# Designing a helical minibinder for a PD(D/E)XK endonuclease domain protein

A phenylalanine sits on a loop beside a few short strands, and its aromatic ring is the landmark of this binding site. The target is a PD(D/E)XK endonuclease domain-containing protein from Bdellovibrionota, and the sequence shown may be just one domain of it. The binder is a helical miniprotein of 85 residues. All structures and effects on binding described here come from a prediction model, not from experiments.

Target sequence: MKIESELTLTKVPYKKLSGKAKETYNFQKVSAMLVDYGFATNWLNVDFESADFIAAHFNGVDIIKVQLKSRITISKKYMGKGKDIYICFPLGDSFCLVSHNKLVQYIGKATDWLKSYSWRKNNGYSAAQPSKKLKELLAKHLL

Starting binder: GEEERRELERRFRESRAWLRPRIRSLAERILSGDDDGDEVAEEYDQFHRILIQLIIAKLAFEDLGDAEELRRVLREARRLQRRHQ

Predicted structure:
């Protein structure tokens, strides 16, 4: 009897993943972490502007709409009456999960990003890394 | 139209208001360990799933203007409510 070879498992660095694979990887990690906080997650298969997934707590009360970003991001489209959008992005060895309203407040305190041309004219701002001061403000929002 | 939009939003709020306290109560019973796990767990799963579907359907209505899924889930939530009253 001829036995086929066992699958060889070789790790691939995150940075070599496609953009879609990175998004899927980040969602899978965040989703697993959120279970520890009592949240079930549902990725939204339709391209909604307001959220990539929802997280619903097992208690039936805490339900949030989440935008998953590859880096710290704010946008005016997430602002407004009745919008409770959370932003989730990699930070350090974990992920930051924070409401967009709170994130804008921290950014105003710690940086001049809200005075930038990008924020004022293009309605958004994104950066590869938050500053040390901004990271300190965000520390309590790490998963 | 405008009248249908207001009616759908009203029904959404009513269904959510009915579901959330019942889900909370069931979750508390499961966590405490005071109740039959299988029957309570099945009821919890059913209610929680419908609430999640309702939230997603409302999002499709708000973001895409697509009310079809919202109408469907509201009917399902109504049937669930009637079976429990």

The landmark is the target's F48. Strands next to its loop present L44's neighbor N42, along with I54, A56, I63 and K65, and a second loop runs from F58 to V61. In the starting model, the binder's second helix lies across this surface, with Y44 at the F58 loop, L51, I52, I55 and I56 over the middle, and L59, A60, D63 and L64 around F48. Its first helix reaches the F58 loop with R20 and I23.

Every swap is made in the binder, and each design is built on the running best and compared with it.

## The strands and the F48 loop

Should the binder carry I52V, its predicted affinity for the target will hold about steady. I52, on the second helix, rests against the target's A56. Valine keeps the branched, nonpolar shape but is one carbon shorter, and it only grazes the target's N42 and A56. Elsewhere, the binder's D63 gains a hydrogen bond to the backbone of the target's E49. A snug fit at position 52 seems to matter little, and the starting design remains the running best.

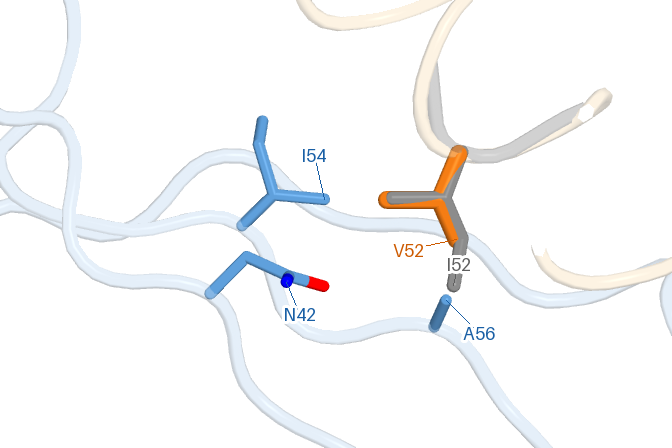
I52V beside the target's N42, I54 and A56, with the old side chain in gray, the new one in orange and target residues in blue. Only one of the repeated predictions is pictured each time, with dashes for its possible hydrogen bonds; some don't hold up in repeat predictions, and the text doesn't count them.

L59P, further along the same helix, is predicted to weaken binding greatly. L59 leans on the target's F48, but with proline there the model cannot place the binder reliably. Proline has no backbone NH to donate to a helical hydrogen bond and tends to kink a helix. The likely damage is therefore to the helix itself as well as to one contact, and the swap is dropped.

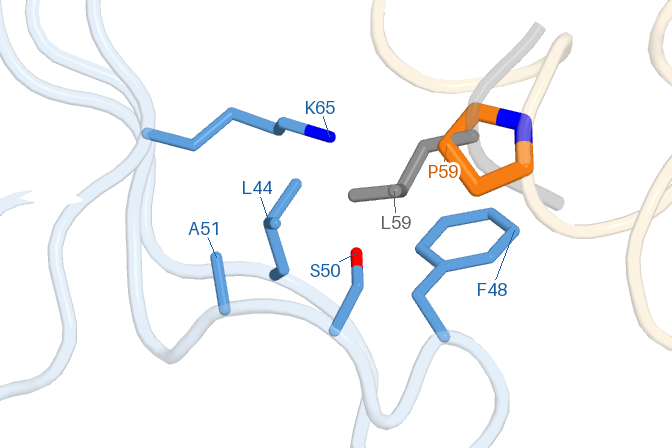
L59P with the target's L44, F48, S50 and K65 nearby.

The I23E/L59N variant looks, in the model, like a far worse binder than the running best. The binder's I23 lies against the target's G60, and its L59 against F48. With both replaced, no dependable arrangement of the complex emerges. Each swap puts a polar group where a hydrocarbon touched the target, and burying such a group costs hydrogen bonds to water. Either could be responsible, and neither is kept.

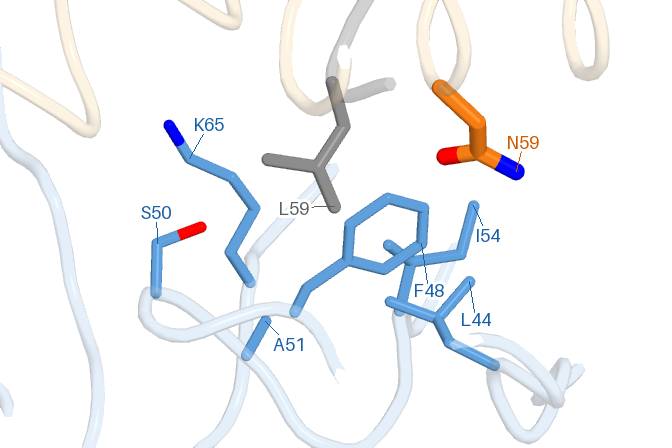
L59N, with the variant laid onto the earlier design's pose, near the target's L44, F48, I54 and K65.

Given L64E, the model expects diminished binding. L64 is another of the second-helix residues touching the target's F48, and the glutamate variant has no trustworthy pose to inspect. A carboxylate is a poor partner for the face of an aromatic ring, and this target loop already carries the acidic D47 and E49. Lost nonpolar contact and charge repulsion are both plausible causes. Leucine stays.

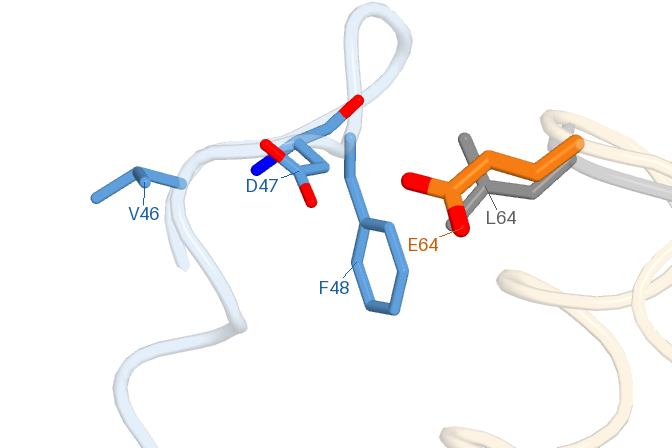
L64E next to the target's V46, D47 and F48.

## The F58 loop and the middle of the site

Due to A27W, the modelled interaction is greatly reinforced. A27, on the first helix, scarcely reaches the target's F58 and N59, whereas tryptophan settles against both. Its broad, rigid indole probably covers surface that a methyl group leaves open, and it offers F58 an aromatic partner. A small residue that points at the target without quite meeting it is often worth enlarging. The A27W design becomes the running best.

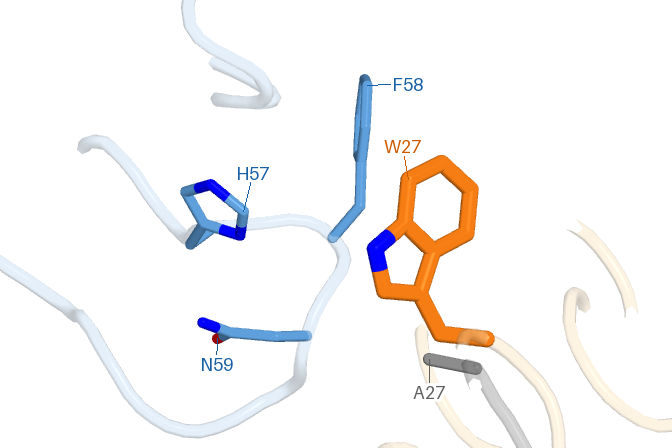
A27W alongside the target's H57, F58 and N59.

Should the binder carry I23V/L59M, its computed affinity will stay roughly where it is. Valine at position 23 meets the target's G60 just as isoleucine does. At position 59, methionine keeps leucine's contact with F48 and extends to the target's L44, I54 and K65. Both swaps preserve nonpolar character, which may be why the pair is tolerated. Notice that touching more of the target does not by itself improve a design. The running best is unchanged.

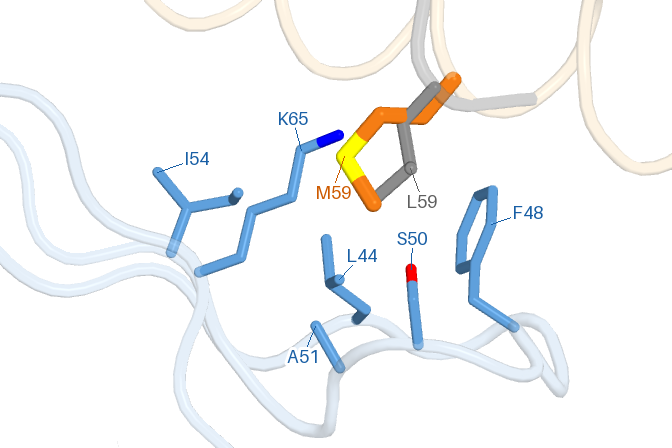
L59M among the target's L44, F48, I54 and K65.

I56V/A60L, both on the second helix, is predicted to weaken binding. The binder's I56 touches the target's N42 and L44, and valine keeps L44 but trades N42 for I54. Leucine at position 60 adds the target's V46 to alanine's contact with F48, and the binder's L59 now reaches K65. Shrinking one side chain while enlarging another a turn away may shift how the helix sits, but the contacts do not reveal which swap is costly. Both are discarded.

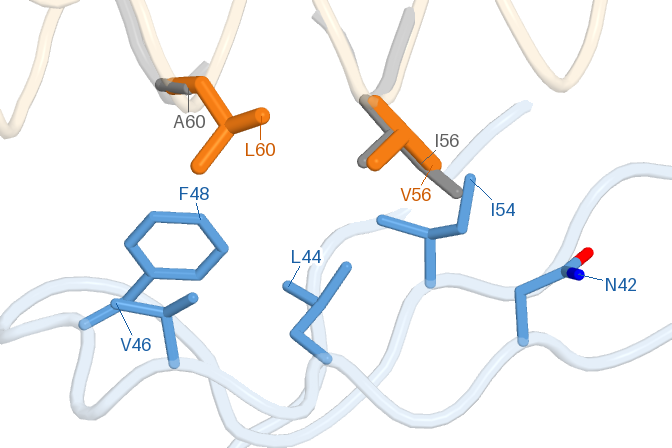
I56V and A60L facing the target's N42, L44, V46, F48 and I54.

The I52W/L59F variant is modelled as a much poorer binder than the running best. Tryptophan spreads beyond isoleucine's partners, the target's N42 and A56, to A40, T41 and I54. Phenylalanine at position 59 keeps F48 and adds I54 and K65.

The losses appear elsewhere. The binder's Y44 no longer rests against the target's F58, its H48 loses a hydrogen bond to the backbone of H57, and its I56 parts from L44. This suggests that one or both large rings prop the helix away from its usual seat. Neither is carried forward.

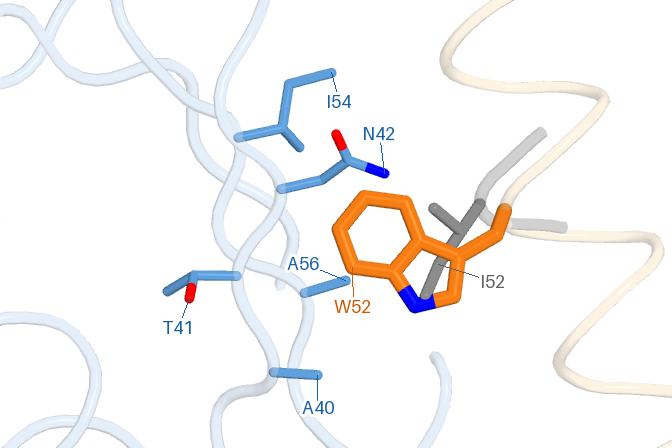
I52W over the target's A40, T41, N42, I54 and A56.

## The loop from F58 to V61

Given R20K/L51E, the model expects sharply diminished binding. R20, on the first helix, donates a hydrogen bond to the backbone of the target's V61, while lysine merely brushes N59, G60 and V61. L51, on the second helix, fits against the target's G60 and I63, and glutamate keeps only faint contact with them. A charge is chemically ill suited to that nonpolar spot, though this pair alone cannot assign the blame. It is set aside.

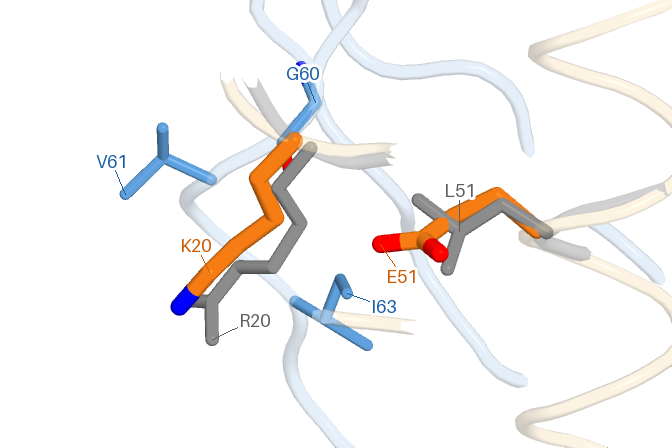
R20K and L51E near the target's G60, V61 and I63.

With R20K alone, the predicted interaction is essentially undisturbed. Lysine gives up the backbone hydrogen bond but lies against the target's V61, while the binder's I52 loses touch with A56. The hydrogen bond thus appears dispensable. This design also points to L51E as the likely source of the previous loss, by itself or in combination with the lysine. The running best keeps its arginine.

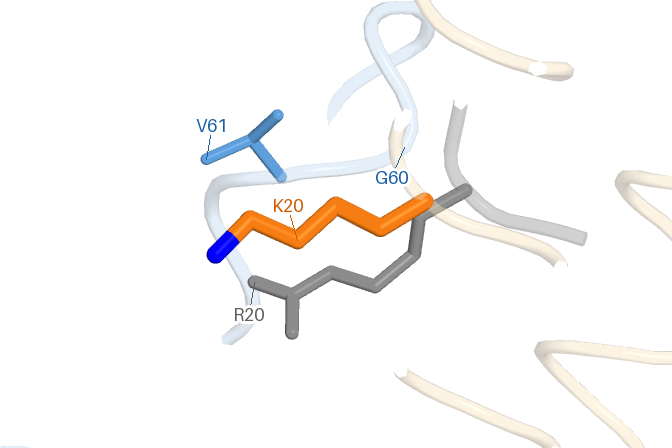
R20K beside the target's G60 and V61.

Should the binder carry W27M, its predicted affinity will fall steeply. Tryptophan covers the target's F58 and N59, but methionine holds on to F58 alone. Methionine is sizeable and nonpolar, so those properties are apparently not enough. Taken with the original alanine, the result suggests that this loop rewards a wide, flat ring. W27 is retained.

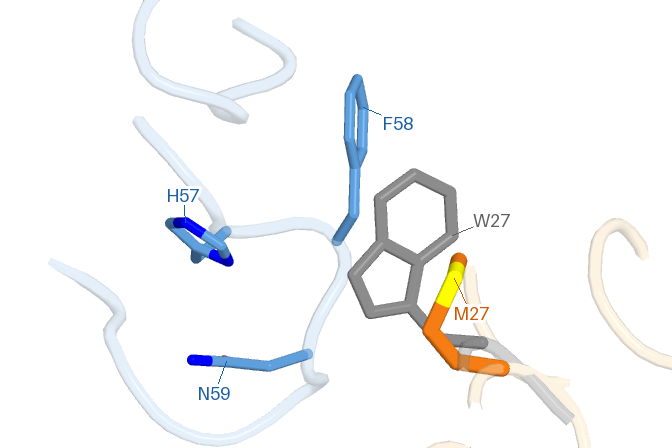
W27M against the target's H57, F58 and N59.

## Along the contact face, from F48 to V61

L64F, on the second helix, leaves modelled binding about as it is. In the running best, L64 touches the target's V46 and F48, and phenylalanine touches the same residues. Since glutamate fares worse here, the position seems to ask for a nonpolar side chain without being particular about its shape. The ring brings no clear benefit, so leucine remains.

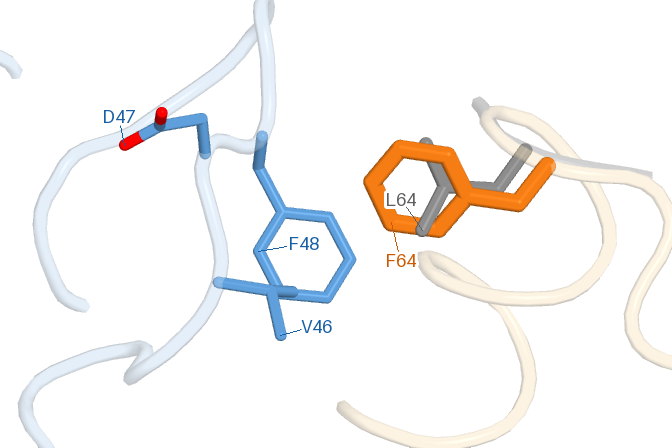
L64F by the target's V46, D47 and F48.

The I56L variant looks like a worse predicted binder than the running best. Isoleucine touches the target's N42 and L44. Leucine keeps N42 but exchanges L44 for I54, and the binder's L59 takes up contact with L44 instead. The two residues are isomers, so the difference probably lies in shape: isoleucine branches closer to the backbone and may fit better beside the target's L44. The swap is not kept.

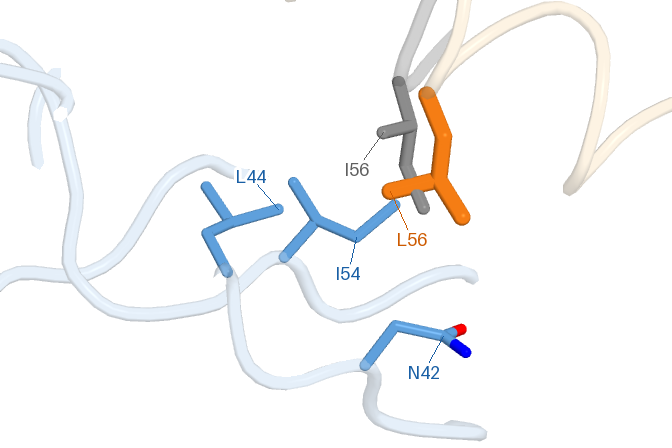
I56L among the target's N42, L44 and I54.

Given I23V by itself, the model expects largely unaltered binding. Both side chains rest on the target's G60. Glycine has no side chain, so a neighbor can approach its backbone closely, and the shorter valine seems to reach well enough. This agrees with the neutral I23V/L59M design and implies that methionine had little effect there too. The running best stands.

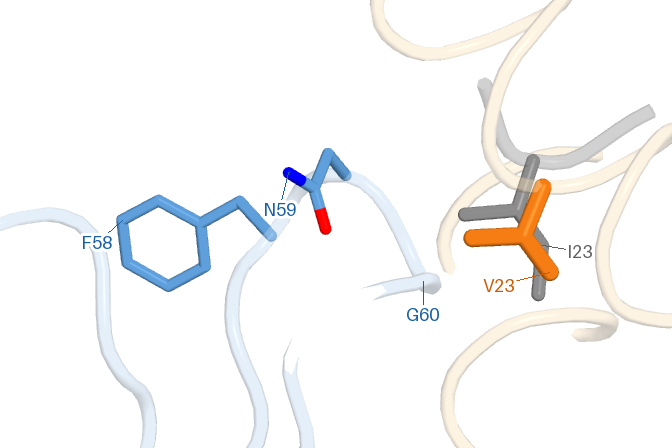
I23V facing the target's F58, N59 and G60.

R20E reverses a charge, and the computed interaction is more or less undisturbed. The hydrogen bond to the backbone of the target's V61 disappears, and glutamate only skims N59 and G60. At the other end of the site, the binder's D63 gains a hydrogen bond to the backbone of the target's S50. Position 20 evidently does not need a positive charge, but nothing clear is gained and arginine stays.

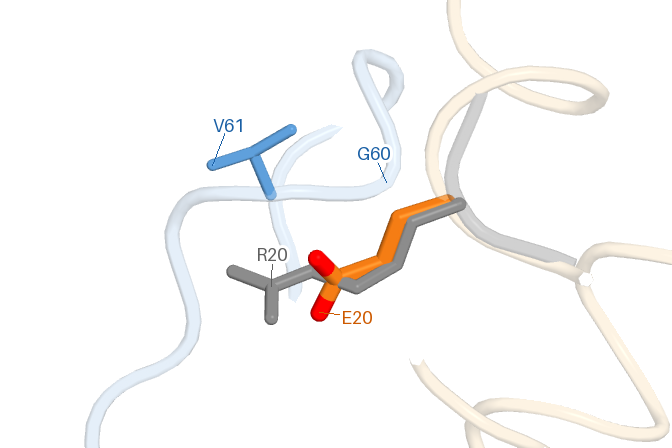
R20E near the target's G60 and V61.

Should the binder carry R20S, its affinity is predicted to drop a long way. The model no longer finds a convincing placement for the binder. Loss of the hydrogen bond to the target's V61 cannot be the whole reason, because lysine and glutamate lack it too. Arginine, lysine and glutamate are all longer than serine and more comfortable in a helix, so serine may support the first helix poorly. The contacts cannot confirm this, and the swap is dropped.

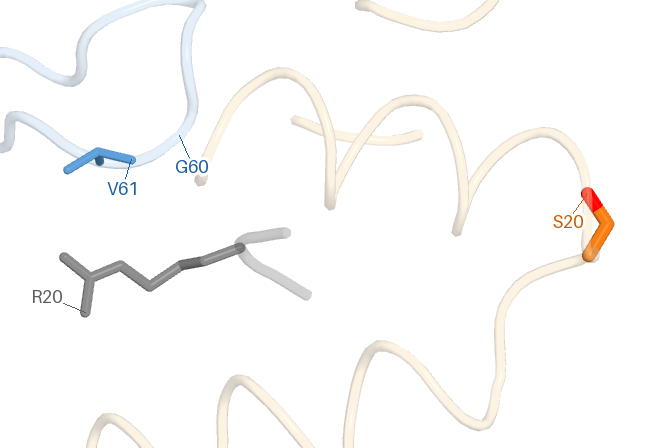
R20S, with the variant laid onto the earlier design's pose, by the target's G60 and V61.

## The second helix across both loops

Y44H/L59I, with one swap facing each target loop, is predicted to strengthen binding greatly. Histidine does what tyrosine does, lying against the target's F58 and hydrogen bonding to its backbone, but with a smaller ring. Isoleucine keeps leucine's contact with F48 and adds the target's K65, whose long stem offers nonpolar surface. The binder's H48 also comes to rest against the target's A56.

The helix may be seated more closely, although these modest changes do not fully explain so large a gain. Methionine and phenylalanine at position 59 also reach K65, in designs that do not improve. Neither swap is tested alone, so the credit belongs to the pair. Both join W27 in the new running best.

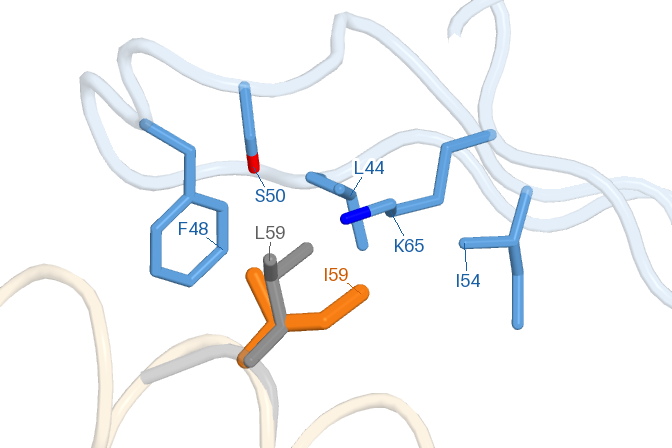
L59I with the target's L44, F48, I54 and K65 around it.

The I56F/A60L variant looks far weaker in the model than the running best. The binder's I56 now touches the target's N42, L44 and I54. Phenylalanine keeps L44 and reaches F48, but leaves N42 and I54. Leucine at position 60 again adds V46 to alanine's contact with F48, and the binder's R20 gains a hydrogen bond to the backbone of the target's G60.

Two enlarged side chains may crowd the F48 loop while leaving the strands less well covered. A60L only ever appears alongside a swap at position 56, so its own effect is unknown. Neither change is kept.

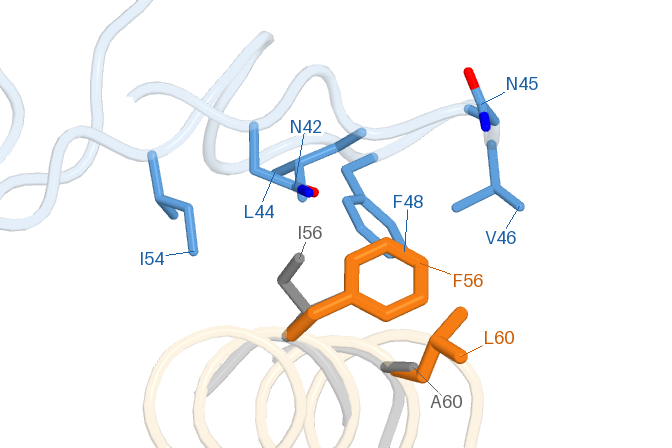
I56F and A60L opposite the target's N42, L44, V46, F48 and I54.

Given I52V/Q85S, the model expects binding to be about the same. Valine keeps contact with the target's N42 but lets go of A56. Position 85 is the binder's last residue, and neither glutamine nor serine meets the target consistently from there. As in the first design, a slightly smaller side chain at position 52 seems acceptable. The running best is left as it is.

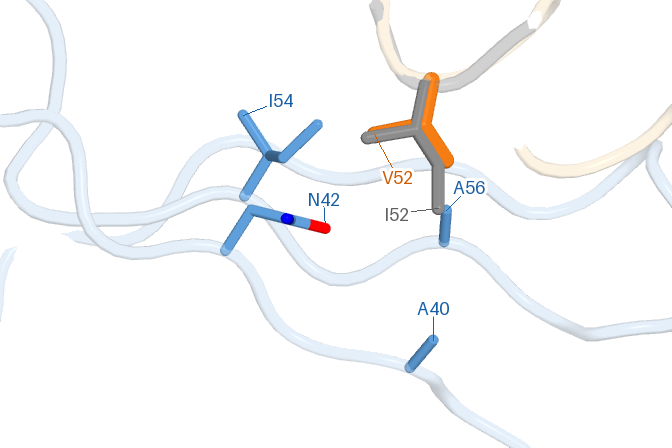
I52V above the target's A40, N42, I54 and A56.

## What this target wants from a binder

The best design overall is A27W/Y44H/L59I. It is predicted to bind far better than the starting design, and the model is confident about its interface.

Final binder: GEEERRELERRFRESRAWLRPRIRSLWERILSGDDDGDEVAEEHDQFHRILIQLIIAKIAFEDLGDAEELRRVLREARRLQRRHQ

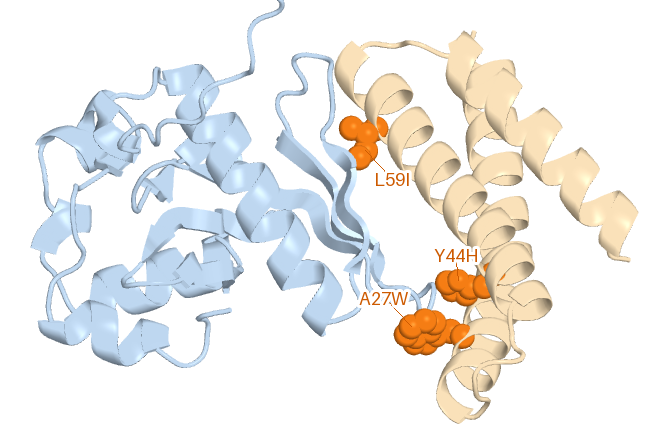
The whole final complex, with the target in pale blue, the binder in pale orange and the side chains that differ from the start as orange spheres.

At the target's F58 loop, the predictions favor a broad aromatic ring at binder position 27, where tryptophan covers F58 and N59 and clearly outdoes alanine and methionine. The binder's H44 and H48 add ring contacts with F58 and hydrogen bonds to the backbone of F58 and H57. Isoleucine or valine serves at position 23, against the target's G60. Position 20 accepts long side chains of either charge, but serine is disfavored.

Over the strands, the predictions favor medium-sized aliphatic residues at binder positions 51, 52, 55 and 56. Position 52 tolerates valine, while position 56 prefers isoleucine even to leucine. Around the target's F48, they favor a nonpolar surround formed by the binder's I59, A60 and either leucine or phenylalanine at 64, with D63 hydrogen bonding to the target's S50. The support for I59 and H44 applies to them as a pair.

The predictions argue against proline within the second helix, against charge at position 64 and probably at 51, and against the polar pair at 23 and 59. They also disfavor paired increases in bulk at 52 and 59, or at 56 and 60. Extra size is rewarded where position 27 falls short of the F58 loop, while along the second helix the model prefers compact side chains that fit closely.